The target is an SGNH hydrolase-type esterase domain-containing protein from Bacillota.

Target sequence: MKTNTSIFAFIGDSITEGWGLADYLHERYTTWLQDRFPQYEFLNFGSSGATLQSQFDMGYQHTLAFSASQKADIDKVFLFLGANDVWYWTSEKTFKEEYEHLINQYKKSDVILITPLQMNVGSYAERKLAQIRKLILEIGAEHGFAVIDLYTLSKKDWLSFDGIHPTAAGQKHIADAIGNWINQHPEFF

Starting minibinder sequence: MRLLIAVAKVKTEEGIKGVMLSADEGIVMIIPDESELEMLIRMLEMMDPDDYKEVPVTDEDRDKVKEVVAKELGVSKEDVEILKEKLFEK

Co-folded model of the target and the binder:
Amino acid sequence: MKTNTSIFAFIGDSITEGWGLADYLHERYTTWLQDRFPQYEFLNFGSSGATLQSQFDMGYQHTLAFSASQKADIDKVFLFLGANDVWYWTSEKTFKEEYEHLINQYKKSDVILITPLQMNVGSYAERKLAQIRKLILEIGAEHGFAVIDLYTLSKKDWLSFDGIHPTAAGQKHIADAIGNWINQHPEFF
Amino acid sequence: MRLLIAVAKVKTEEGIKGVMLSADEGIVMIIPDESELEMLIRMLEMMDPDDYKEVPVTDEDRDKVKEVVAKELGVSKEDVEILKEKLFEK
Repeated sequence: MKTNTSIFAFIGDSITEGWGLADYLHERYTTWLQDRFPQYEFLNFGSSGATLQSQFDMGYQHTLAFSASQKADIDKVFLFLGANDVWYWTSEKTFKEEYEHLINQYKKSDVILITPLQMNVGSYAERKLAQIRKLILEIGAEHGFAVIDLYTLSKKDWLSFDGIHPTAAGQKHIADAIGNWINQHPEFF
Repeated sequence: MRLLIAVAKVKTEEGIKGVMLSADEGIVMIIPDESELEMLIRMLEMMDPDDYKEVPVTDEDRDKVKEVVAKELGVSKEDVEILKEKLFEK
């Protein structure tokens, strides 16, 4: 029997899975969202190391998390991938095609796109993230998907010593940003 | 202020584990799946944090990395293989 509770799934990488946190099940952003919105059910399909581009071994579509997400009955999908593609890059054309392909794997759901956080690891990563953010914004505009622009909202002090992964406080900031977006866009909920 | 960051493999009774650490702060993050080690090495290779200058890593620094990892994971220093390290100073 299908419940009346709307199911929101987060499709992501190490940031979604909660890598580097002492108590990741309680400190990752999807848990904070679940506490804030008890009327919804939040599913976490994070897979550490995952890239958007599937030609790499860590491509999200190769993961157990992807397989699990395909079996779930999901109302809204939040796609939060692209950060790891900074390190494994082919082309804008390939990235866009792969992103659009992944969106299509969730065509039974309403899909919302999320841009990657800024990193603090140098100018190459900053330029590539800005490029990836731009591509995600373009995809959203071209296909009519809402985009949560975490890139612009994020701050480098959300990140741990590695300049990549959020601290527990950073995870809370991610949850606050997404939760505020949910409240500001009642037309989707 | 200095920032000594490393990625390493560690032989444990449960198998091989990857770690990423800040050696001077004594912070060790255990990587559950060693398949992510190549990604972390690439991340560290490209790392160039604001207001820091990369400086050479010494044998004493490498010994400190192994000591911190060994203490945290309850293994000997001989069980720690450093894959990549960088030292940054302000």

All structures and binding outcomes here are computer predictions, not measurements.

## Mutant 1: I5→A

The mutation shortens I5, in the binder's first strand. The starting design has no reliable placement on the target, so this residue's contacts are unknown. The mutant is predicted to bind worse, and the start remains the baseline. With neither version reliably placed, contacts cannot explain the drop.

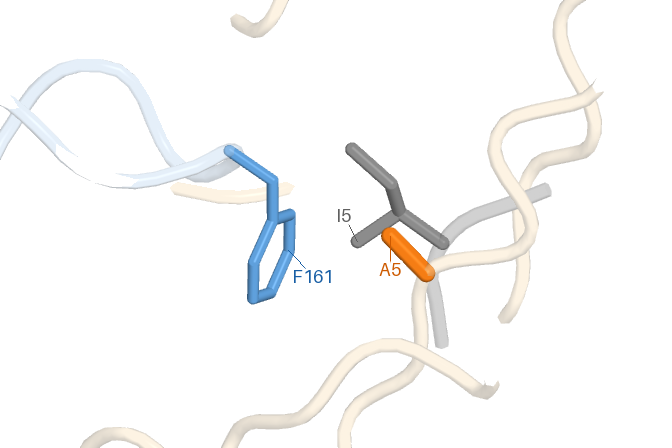
I5→A near target F161, with the old side chain in gray, the new one in orange and the target in blue. Dashes in these pictures mark polar contacts in a single prediction; a bond that most other predictions lack is treated as absent in the text.

## Mutant 2: M29→K

M29, in the binder's third strand, likewise has no contacts that can be trusted. With lysine here, the design is predicted to bind better and becomes the baseline. It now takes a definite position: K29 lies against target W19, G20 and F161, hydrogen-bonds to S160 and forms a salt bridge with D162. Lysine probably fits because its carbon chain suits the aromatic rings while its charged tip reaches polar partners.

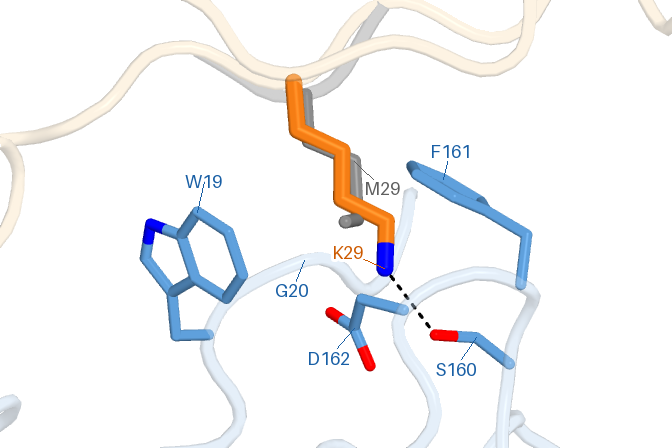
M29→K with target W19, G20, S160, F161 and D162.

## Mutant 3: L21→D

In the binder's second strand, L21 only grazes target F161. Aspartate makes predicted binding worse. The complex loses its clear arrangement, perhaps because a charge is poorly tolerated in nonpolar surroundings.

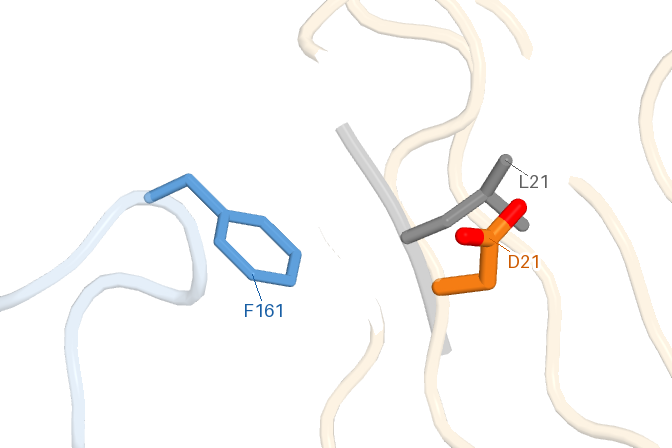
L21→D near target F161.

## Mutant 4: M47→T

From a binder loop, M47 rests against target V121 and D162. The threonine mutant is predicted to bind worse, and its placement becomes uncertain. A short, branched side chain likely cannot span the gap that methionine fills.

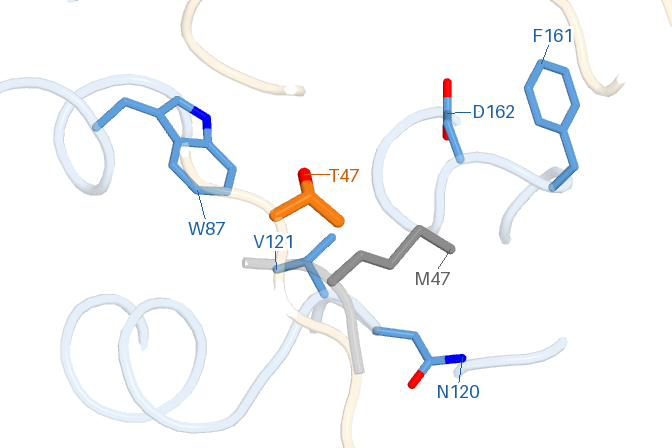
M47→T with target W87, N120, V121, F161 and D162.

## Mutant 5: S35→R

S35, in the binder's first helix, touches target M58. Predicted binding is better with arginine, so R35 joins K29 in the baseline. Its partner is still M58, which leaves the gain without a clear explanation. The longer side chain may cover more surface, or its charge may complement nearby target D57.

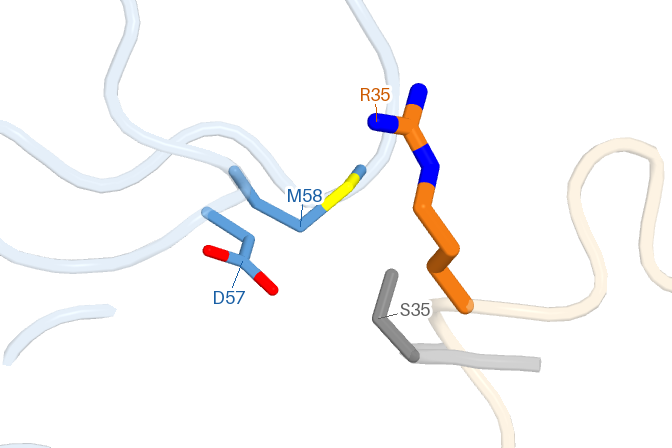
S35→R beside target D57 and M58.

## Mutant 6: M39→S

One turn along the helix, binder M39 nestles among target G49, N84, W87 and Y88. This mutant is predicted to bind far worse. No dependable binding position remains, suggesting that small, polar serine leaves an important hollow unfilled.

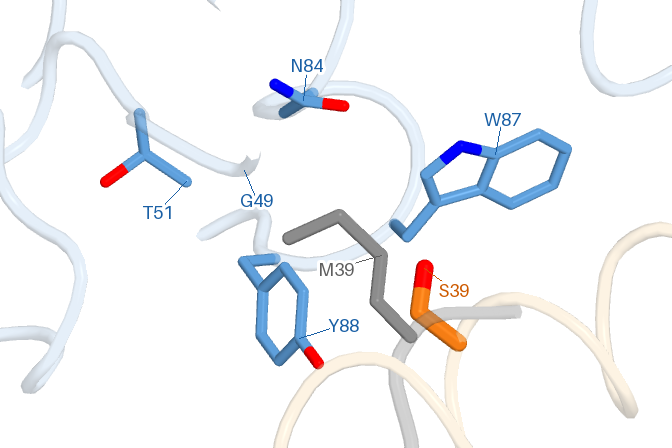
M39→S among target G49, T51, N84, W87 and Y88.

## Mutant 7: I27→N

I27, in the binder's third strand, leans on target F161. Swapping in asparagine gives a design that is predicted to bind worse. N27 still reaches F161, so the difference probably lies in chemistry: a polar amide is a poorer match for the ring than a hydrocarbon.

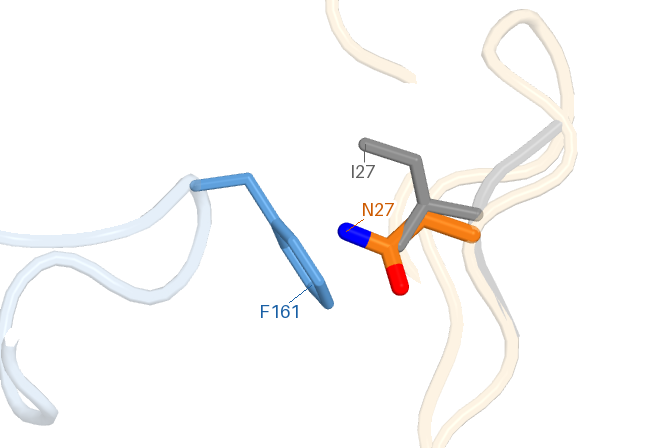
I27→N beside target F161.

## Mutant 8: D33→M

The binder's loop residue D33 makes no lasting contact with the target. Predicted binding is about the same with methionine, and the baseline keeps D33. M33 finds no steady partner either, which likely explains why the change matters so little.

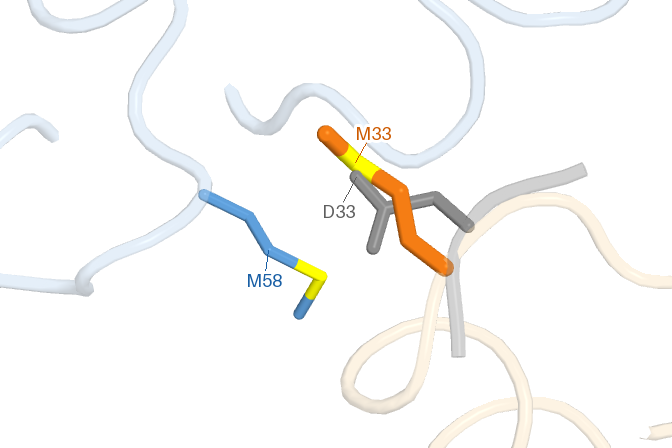
D33→M near target M58.

## Mutant 9: E36→F

E36, in the binder's first helix, sits against target S48. The phenylalanine mutant is predicted to bind far better, and F36 enters the baseline. The ring keeps the S48 contact and adds target W19 and G49, while elsewhere binder P49 now meets target N120. An aromatic ring probably covers this tryptophan and its small neighbors better than glutamate, whose charge is costly to bury.

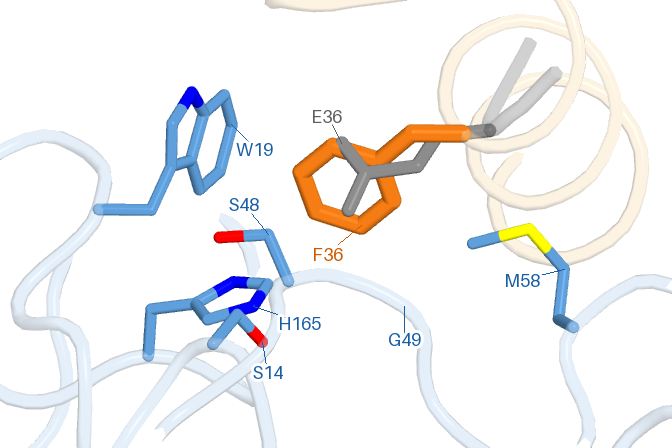
E36→F with target S14, W19, S48, G49, M58 and H165.

## Mutant 10: L21→F

Here binder L21, with its glancing contact to target F161, gives way to a ring. The design is predicted to bind worse. F21 has no consistent target partner, and the contact between binder P49 and target N120 disappears. The rigid bulk may disturb the binder's own packing and shift how it sits.

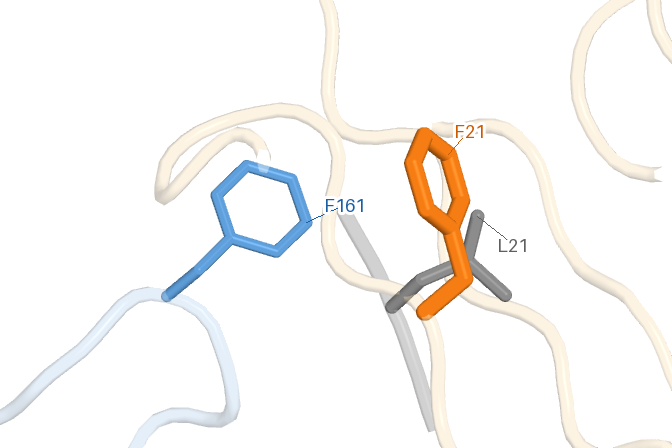
L21→F near target F161.

## Mutant 11: R42→M

R42 extends from the binder's first helix onto target W87 and Y88. Methionine leaves predicted binding essentially unchanged, so R42 stays. M42 touches the same rings, suggesting that a long side chain matters more here than a positive charge.

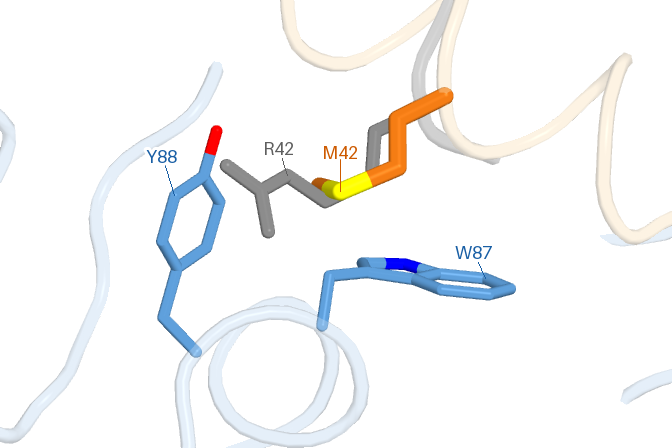
R42→M beside target W87 and Y88.

## Mutant 12: L21→M

Methionine now replaces binder L21, which just brushes target F161. The mutant is predicted to bind about as well as the baseline and is not carried forward. M21 brushes F161 too, and binder R35 gains a hydrogen bond to the backbone of target D57, with no evident benefit. Taken with the aspartate and phenylalanine mutants, this suggests that position 21 prefers a nonpolar side chain without a bulky ring.

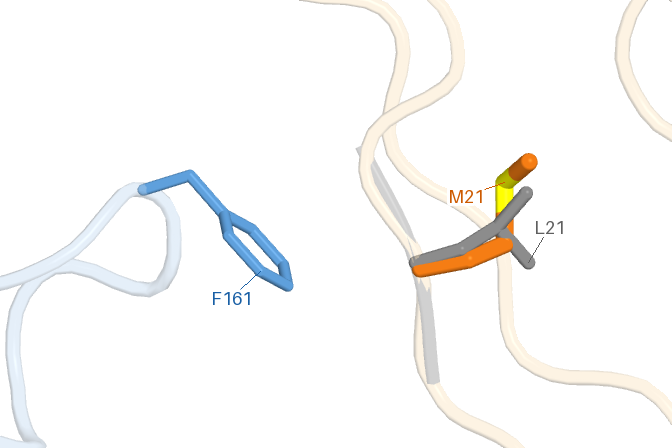
L21→M near target F161.

## Mutant 13: I30→V

I30, in the binder's third strand, hydrogen-bonds to target W19 through its backbone. Trimming it to valine makes little difference to predicted binding, and isoleucine is retained. The hydrogen bond survives, presumably because it does not involve the side chain.

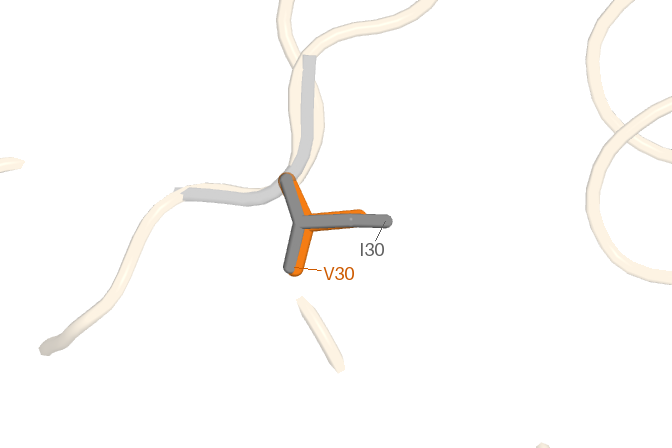
I30→V, with no target residue close enough to draw.

## Mutant 14: I30→L

This mutation moves the branch point of binder I30, whose link to target W19 is that backbone bond. Predicted binding holds level, and the baseline is unchanged. L30 makes the same bond, so these similar nonpolar residues seem to support the strand equally well.

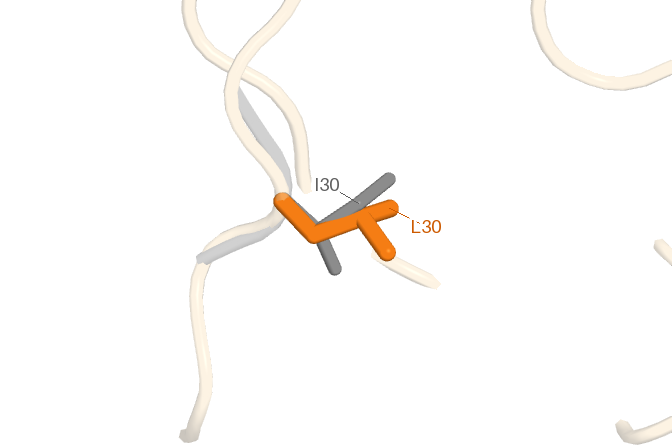
I30→L, with no target residue within drawing range.

## Mutant 15: I27→V

Binder I27, lying against target F161, is shortened by one carbon. The two versions are predicted to bind about equally, and I27 stays. V27 still touches F161, though binder M47 loses contact with target D162. Given the asparagine result, nonpolar character appears more important here than exact size.

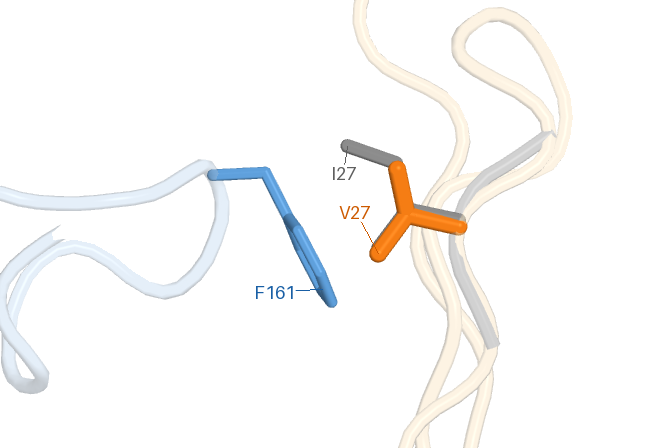
I27→V beside target F161.

## Mutant 16: I31→M

I31, in a binder loop, makes only light contact with target W19. With methionine, the design is predicted to bind worse. M31 presses more fully on W19, but binder P49 loses its contact with target N120, and binder D50 loses its backbone hydrogen bond to that residue. The closer local fit may tilt the binder away from N120.

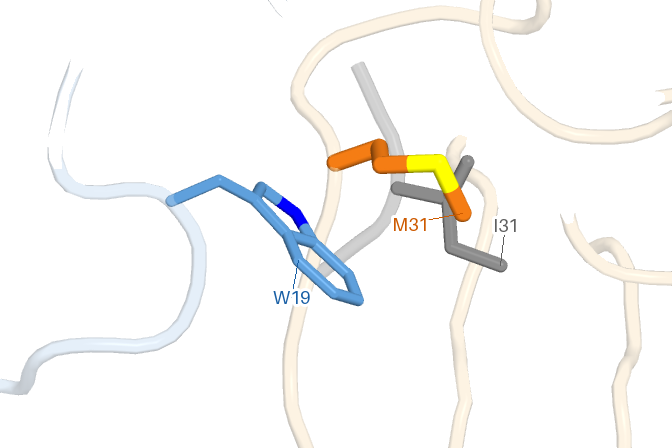
I31→M beside target W19.

## The final design

The best design carries M29→K, S35→R and E36→F, and is predicted to bind far better than the start, with a well-defined modelled interface.

Final sequence: MRLLIAVAKVKTEEGIKGVMLSADEGIVKIIPDERFLEMLIRMLEMMDPDDYKEVPVTDEDRDKVKEVVAKELGVSKEDVEILKEKLFEK

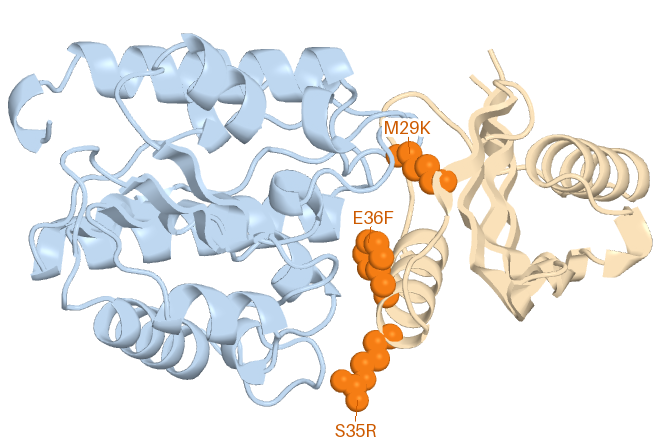
The whole final complex, with the target in pale blue, the binder in pale orange and the side chains from M29→K, S35→R and E36→F as orange spheres.

## What this target wants

The predictions favor nonpolar cover for the target's aromatic residues, with charges placed near partners. On the binder's first helix, that means a ring at position 36 against target W19, S48 and G49, and a long nonpolar side chain at 39 reaching W87 and Y88. Mutations at these two positions have the largest predicted effects. Arginine is preferred to serine at 35, beside target D57 and M58, while either arginine or methionine serves at 42.

On the binder's strands, the favored residues are lysine at 29, linking the target's W19 and F161 rings to S160 and D162, and isoleucine or valine at 27 against F161. Position 30 contributes through its backbone and accepts isoleucine, valine or leucine. In the loop after the helix, methionine is favored at 47 against target V121, and the contacts of binder P49 and D50 with target N120 appear worth preserving.

The predictions argue against small replacements for binder I5, M39 or M47, a polar amide at 27, a negative charge or a ring at 21, and methionine at 31, where a closer contact comes with losses elsewhere.